# An antibody Fv against Arabidopsis POT1C

Our target was Protection of telomeres protein 1c (POT1C) from *Arabidopsis thaliana*. The site lay mostly on strands and loops, where basic side chains stood beside exposed aromatic rings.

Target sequence: MAKKRDSPKLIKIKDAIKLINQEVSLIGIVLEQREPKQCRNNDWICTLRIIDDTYPSPGLTVNVYSRTLEQLPQIKNHDDMILFTRIKMQTFDSGKRVNAACSRWVSSFALFEGEDLILHADEDTSAVFVWDGTDAPPASILAK

Starting Fv: VH: QLQLQESGPGLVKPSETLSLTCTVSGGSISSSSYYWGWIRQPPGKGLEWIGEIYTSGSTYYNPSLKSRVTISVDTSKNQFSLKLSSVTAADTAVYYCARETTYDEWTYDYYFDYWGQGTLVTVSS VL: SYVLTQPPSVSVAPGQTARITCGGNNIGYKSVHWYQQPPGQAPVVVVYYDEDRPSGIPERFSGSNSGNTATLTISRVEAGDEAVYYCQVWDSSSDHYVFGGGTKLTVL

In silico complex, binder last:
């Protein structure tokens, strides 16, 4: 049985990079998507670089995992927005660099096109659908 | 600073077992973040991956060597080791130990960020 | 077993750009790592995950990977770049790492 949707507590990227080993929810503009790769365990990964108004450079790297290639985010436009729910903040390179992981079990994402986002924002439902990473993002997810 | 150092006999007779130890200093082999690997290089030739071990004892081996290779870990000594049985002259090589790391713990994609200096093992009667 | 193909050698003049290729079927779906091995020394990773550099590796080392070819590019080549360069991927069909045969870079 599906649970009622909880509104995720969104934070800004500048604050998220300080919360190492914690799960955060955030929204950003996709600046870059790297080519998808197949992992050692035959899962798929793509790497995104996202920004918000608090962290426009260098941006936050987010590694997104899925079971199949088709389940990865399908970025179509440079200004597409993405909502991440419960992604894990982490360090690498001996603590010198920060990225985030969007796992296929505990995390979720939703993509929004700029025009679609504007139209839904006018309706202001404030509800945010939490998608657990197995299907295409629902059209009803509203960006903030 | 993390360092890896190979040790063991430099000369091994054919049909015997090649045995090497890698001593890790400046870091812990017990970390759940790393694999620990062996790579060899015959004189004048390219690199060949032998295998790797995770701190729990899980191993992966090169299929071409799998029947003759054992990699083990001794966390109390901060060491891991290689045994290669039934050696021939074709096993003469420089043997490297190395640490395998990743750019995050969920990528499942590893690369070798620290290498030992290498030790030449000659297989000869 | 997955096959990686590298040219045996590449020669460039100082200050020019060297490009070292690593060929493999659908290598663009694999993460490619590159190692530099100077004469008589252990290898050192110079590029990982196709295009990322470890701390301490100069920006003139760069990588790309698409289709059937990964490329290590070294701009403004210096004499100190003379080494053998190896590409590496994971072969998920038989669960092991594969190295390319190595490319010797000569700076003339």
């Amino acid at each position: 049985m599906a649970k009622k949707r909880d509104s995720p507590k969104l934070i800004k990227i500048k604050d998220a990079i300080k919360l190492i080993n914690q799960e955060v929810s955030l929204i950003g503009i996709v600046l870059e998507q790297r080519e998808p790769k197949q992992c050692r365990n035959n899962d798929w990964i793509c790497t995104l670089r996202i920004i918000d108004d608090t962290y426009p450079s260098p941006g936050l790297t987010v590694n997104v995992y899925s079971r199949t290639l088709e389940q990865l985010p399908q970025i179509k436009n440079h200004d597409d927005m993405i909502l991440f729910t419960r992604i894990k903040m982490q360090t690498f390179d001996s603590g010198k660099r920060v990225n985030a992981a969007c796992s296929r079990w505990v995390s979720s994402f939703a993509l929004f096109e700029g025009e679609d986002l504007i139209l839904h924002a006018d309706e202001d439902t404030s509800a945010v659908f939490v998608w657990d990473g197995t299907d295409a993002p629902p059209a009803s997810i509203l960006a903030k | 600073q993390l360092q890896l150092q190979e040790s063991g006999p430099g000369l091994v007779k054919p049909s015997e077992t090649l045995s090497l130890t890698c001593t890790v200093s400046g870091g812990s082999i017990s970390s759940s973040s790393y694999y620990w690997g062996w790579i060899r290089q015959p004189p004048g030739k390219g690199l060949e991956w032998i295998g790797e071990i995770y701190t729990s004892g899980s191993t992966y081996y090169n299929p071409s060597l799998k029947s003759r290779v054992t990699i083990s870990v001794d966390t109390s000594k901060n060491q891991f080791s290689l045994k290669l049985s039934s050696v021939t002259a074709a096993d003469t090589a420089v043997y490297y130990c190395a640490r395998e790391t990743t750019y995050d713990e969920w990528t499942y994609d590893y690369y070798f960020d620290y290498w030992g200096q290498g030790t030449l093992v000659t297989v000869s009667s | 077993s997955y096959v990686l193909t590298q040219p045996p050698s590449v020669s460039v003049a100082p200050g020019q750009t060297a490009r070292i290729t690593c060929g493999g079927n659908n290598i663009g779906y694999k993460s490619v790592h590159w190692y530099q091995q100077p004469p008589g020394q252990a290898p050192v990773v110079v590029v990982y995950y196709d295009e990322d550099r470890p701390s301490g590796i100069p920006e003139r080392f760069s990588g790309s990977n698409s289709g059937n070819t990964a490329t290590l590019t070294i701009s403004r080549v210096e004499a100190g770049d003379e080494a053998v360069y190896y590409c590496q991927v994971w072969d998920s069909s038989s669960d092991h790492y594969v190295f390319g045969g190595g490319t010797k870079l000569t700076v003339l």

Every structure here was predicted, and every change in binding was a computational model's judgement, not a measurement. H: and L: mark the antibody's heavy and light chains, each numbered sequentially; unprefixed residues belong to the target. Each candidate was made from and compared with the best design so far, the parent sequence.

## CDR-H3 between R40 and F92

We begin with H:T107S/H:Y108H/L:S93Y, which matched the starting design in silico. Serine kept the backbone hydrogen bond to Y65 but lost threonine's packing there. Histidine gave up tyrosine's contact with R40 and hydrogen-bonded to N41, while L:Y93 in CDR-L3 found no steady partner. Nothing was carried forward.

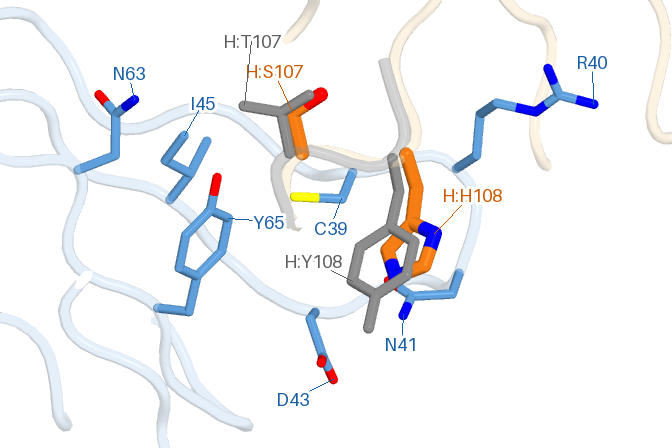
H:T107S/H:Y108H near R40, N41 and Y65, with old side chains gray, new ones orange and target residues blue. Throughout, dashed lines are the polar contacts of just the one model drawn; the text counts only contacts that most of the models share.

H:Y103W/H:T107V was expected to leave affinity about the same. Tryptophan did what tyrosine had done, resting against F92 with its backbone bonded to N99. Valine kept the backbone bond to Y65 without the packing, and H:D104 lost its hydrogen bond to that residue. The parent sequence stood.

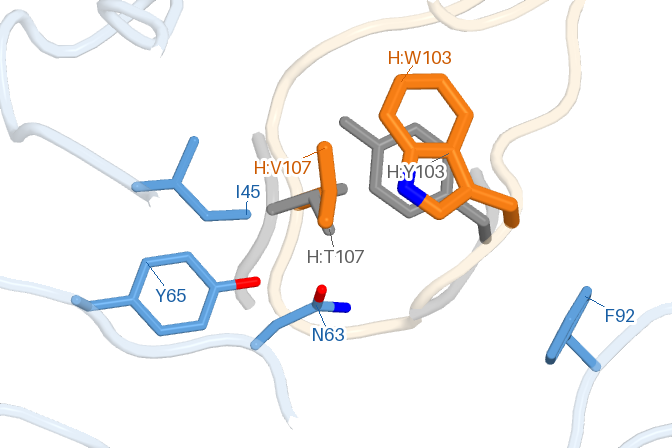
H:Y103W/H:T107V beside I45, N63, Y65 and F92.

Next came H:T107S/H:Y108G, which outperformed the parent sequence in silico and replaced it. This time serine kept both kinds of contact with Y65. Where tyrosine had leaned on R40 and N41, glycine made a backbone hydrogen bond to R40. A less bulky, more flexible loop may have settled more easily here, although some neighbouring contacts disappeared and neither substitution was tested alone.

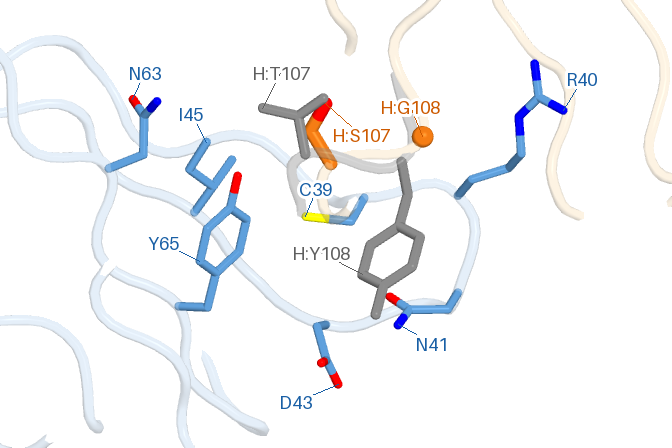
H:T107S/H:Y108G with C39, R40, N41 and Y65.

## CDR-L2 and R34

With L:D52E, predicted affinity hardly moved. Glutamate, one methylene longer than aspartate, kept the salt bridge to R34 and also reached R97. Why no gain? Charged groups must shed water to pair, which may have cancelled the benefit. Aspartate stayed.

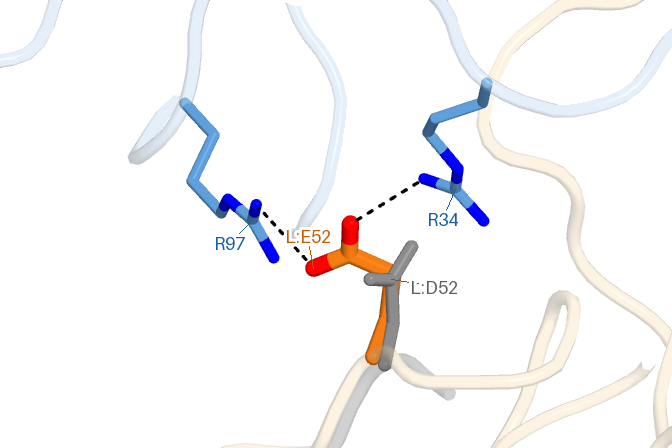
L:D52E with R34 and R97.

## CDR-H3 along the R40 loop

The candidate H:G108H/H:D109Y/H:Y111W performed on a par with the parent sequence in silico and was set aside. Histidine retained a backbone bond to R40, spread across C39 to N41 and hydrogen-bonded to N41. At previously idle positions, H:Y109 met I45 and H:W111 grazed F92. But the bonds from H:Y103 to N99 and H:D104 to Q90 vanished, so the loop seemed to trade contacts.

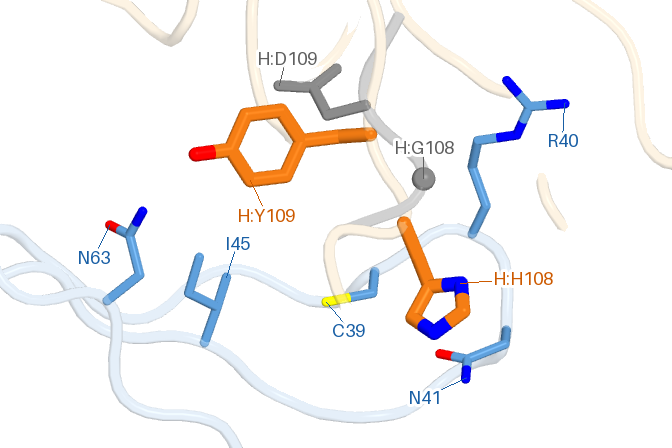
H:G108H/H:D109Y near C39, R40, N41 and I45.

On its own, H:G108H also left computed binding level. The backbone bond to R40 survived and the ring lay against that arginine, while H:S107 lost its packing with Y65. Glycine stayed, but it was apparently not essential. Notice that our first candidate carried this same loop, plus L:S93Y, and only matched the start; the contacts did not explain the difference.

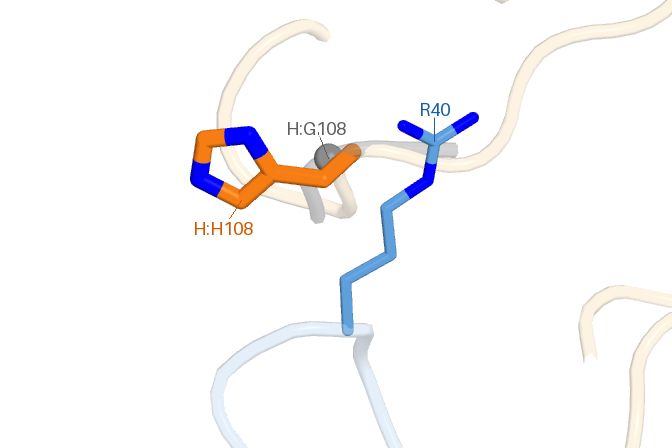
H:G108H beside R40.

H:G108H/L:H33Y brought no clear change in expected affinity either. The pose shifted, and histidine lay against C39 and Y65 in place of glycine's bond to R40. H:E100 gained a salt bridge to R40, while H:W106 lost its packing with Y65. Neither residue at L:33, in CDR-L1, engaged the target steadily. Both substitutions were dropped.

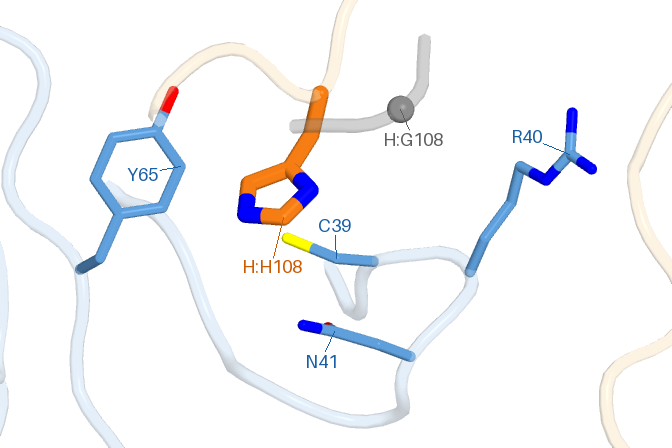
H:G108H among C39, R40, N41 and Y65.

## The heavy chain and the aromatic surface

H:T55H/H:Y103F/H:W106Y was expected to enhance affinity, and it became the parent sequence. Phenylalanine preserved the contacts with F92 and N99 and added packing against I45 and N63, perhaps because a ring without a hydroxyl fitted this partly nonpolar patch better. H:Y106 stayed on Y65, exchanging contact with the target's W105 for a hydrogen bond to D43. Position H:55, in CDR-H2, had no lasting contact before or after. The credit belonged to the set.

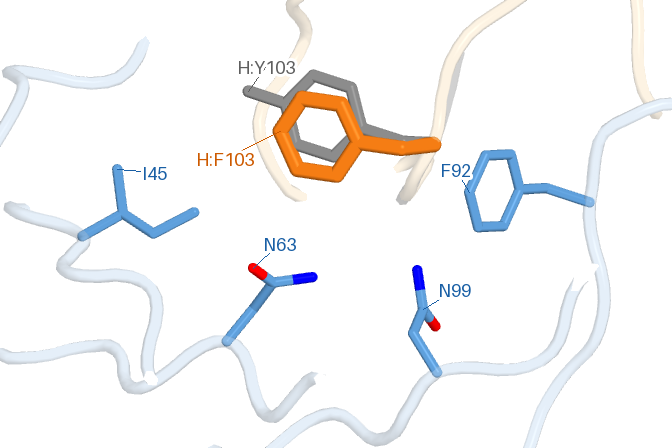
H:Y103F with I45, N63, F92 and N99.

Then H:G27D/H:Y106W/H:S107A/H:Y111W slightly outperformed that design in silico, and all four substitutions were carried forward. The restored tryptophan gave up D43 and again touched both Y65 and the target's W105. Alanine kept the Y65 contact and the main-chain bond to R40 that serine had by then acquired, and added C39, a plausible partner for a methyl group. H:D27 in CDR-H1 and H:W111 made no steady contact. We cannot assign this small gain to any one change.

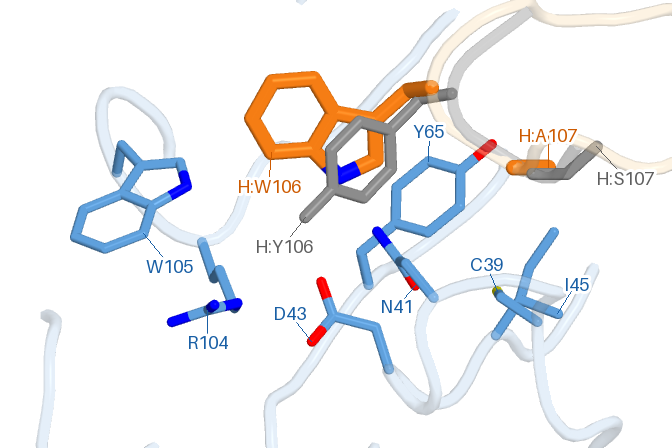
H:Y106W/H:S107A near the target's C39, D43, Y65 and W105.

For H:W106Y/H:A107S/H:D109E, the prediction was essentially a tie, so the parent sequence remained. Tyrosine added contacts with A101 and S103, and glutamate reached C39 and I45, which aspartate had not. Against that, serine lost C39 and the bond to R40, and H:F103 let go of I45, N63 and N99. Gains and losses may have balanced.

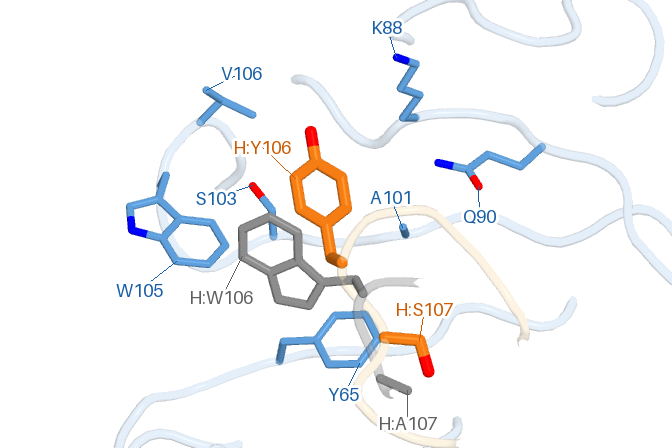
H:W106Y/H:A107S with the target's Y65, A101, S103 and W105.

H:T101R/H:W106Y/H:A107S underperformed in silico and was discarded. Arginine reached F92, where threonine had made no stable contact. Tyrosine traded the target's W105 for A101 and S103, and serine again lost C39 and R40. H:F103 shed the same contacts as in the previous candidate, so those losses alone could not explain the decline. Possibly a long, positive side chain was unwelcome at a site already rich in arginine.

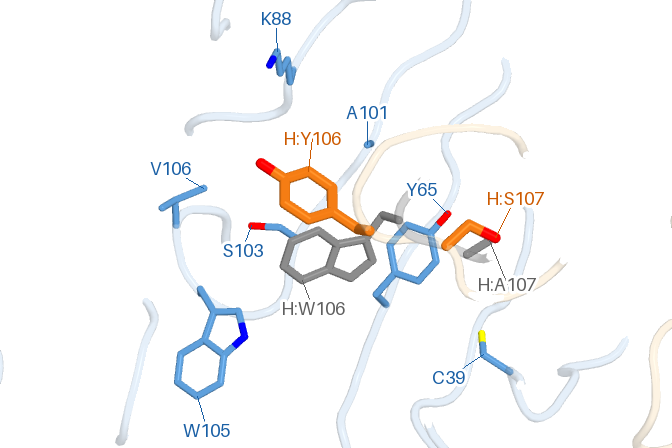
H:W106Y/H:A107S beside C39, Y65, A101 and S103.

## The light-chain framework

The single substitution L:Y48A was expected to reduce affinity. This framework tyrosine had rested against F92 and hydrogen-bonded to R97, and alanine could do neither. Losing the ring and its hydroxyl was the likely cause, a reminder that an interface can extend beyond the CDRs. Tyrosine was retained.

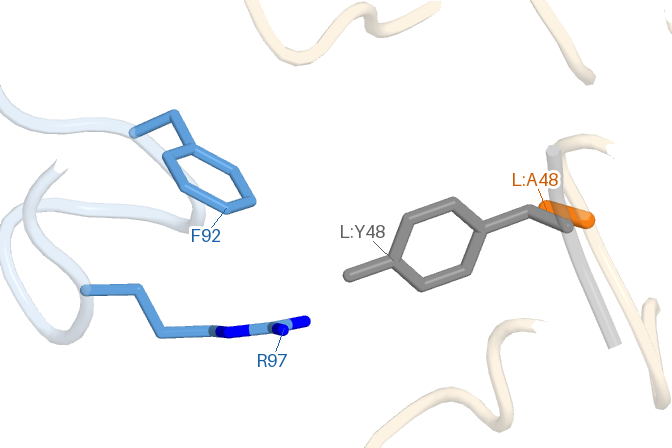
L:Y48A with F92 and R97.

## CDR-H3 at R40 and Y65

H:Y110Q made little difference to modelled binding and was not kept. Tyrosine and glutamine each only brushed R40, so there was probably little to lose. Elsewhere, polar contacts were reshuffled: H:E105 paired with K88, for instance, while L:Y48 lost its bond to R97.

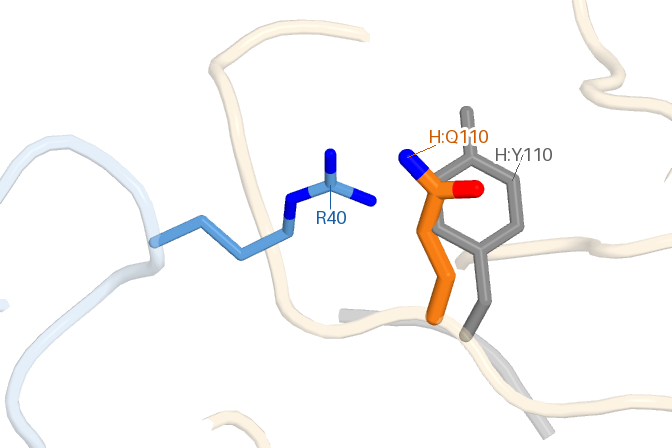
H:Y110Q beside R40.

H:W106Y/H:A107S ran level with the parent sequence in silico and did not replace it. Tyrosine kept tryptophan's aromatic partners and hydrogen-bonded to N41 and D43; serine lost C39 but held Y65 and R40. Because this pair was tolerated alone, the earlier decline pointed to H:T101R, at least in their company.

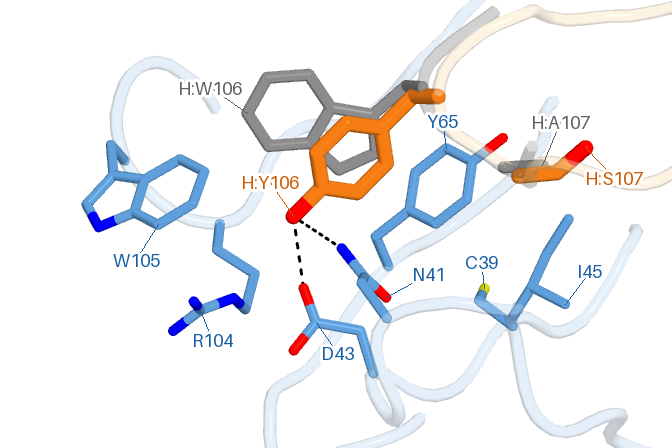
H:W106Y/H:A107S near the target's N41, D43, Y65 and W105.

## The whole interface

The best design overall came from the H:G27D/H:Y106W/H:S107A/H:Y111W candidate. It far outperformed the starting Fv in silico, with a confidently predicted interface. Its net substitutions were H:G27D/H:T55H/H:Y103F/H:T107A/H:Y108G/H:Y111W, and its light chain was unchanged.

Final Fv: VH: QLQLQESGPGLVKPSETLSLTCTVSGDSISSSSYYWGWIRQPPGKGLEWIGEIYHSGSTYYNPSLKSRVTISVDTSKNQFSLKLSSVTAADTAVYYCARETTFDEWAGDYWFDYWGQGTLVTVSS VL: SYVLTQPPSVSVAPGQTARITCGGNNIGYKSVHWYQQPPGQAPVVVVYYDEDRPSGIPERFSGSNSGNTATLTISRVEAGDEAVYYCQVWDSSSDHYVFGGGTKLTVL

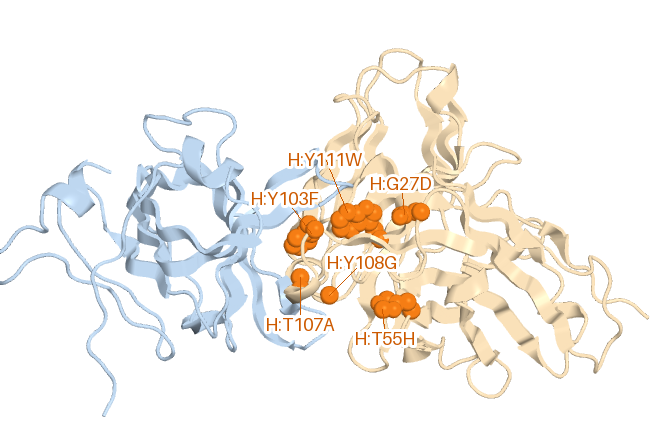
The final complex, with the target pale blue, the binder pale orange and side chains differing from the start as orange spheres.

So what did this target want? In CDR-H3, the predictions favored an aromatic ring at H:103 against F92, with phenylalanine also reaching I45 and N63, and tryptophan or tyrosine at H:106 against Y65. Between them, H:D104 supplied hydrogen bonds to Y65 and Q90. They favored a small residue at H:107, alanine or serine, with its backbone bonded to R40, followed by glycine, though histidine was tolerated there.

Around that loop, the favored design met basic residues with acids and aromatics: H:E52, L:W90 and L:Y97 at R40, L:D50 at K37, and L:Y49, L:E51 and L:D52 at R34. The CDR-L1 backbone held K37 and Q38. Of these positions only L:52 was varied, and either acid served.

The predictions argued against trimming L:Y48 to alanine and, more tentatively, against arginine at H:101. They also gave no reward for simply adding bulk to CDR-H3, where new contacts often came with the loss of old ones.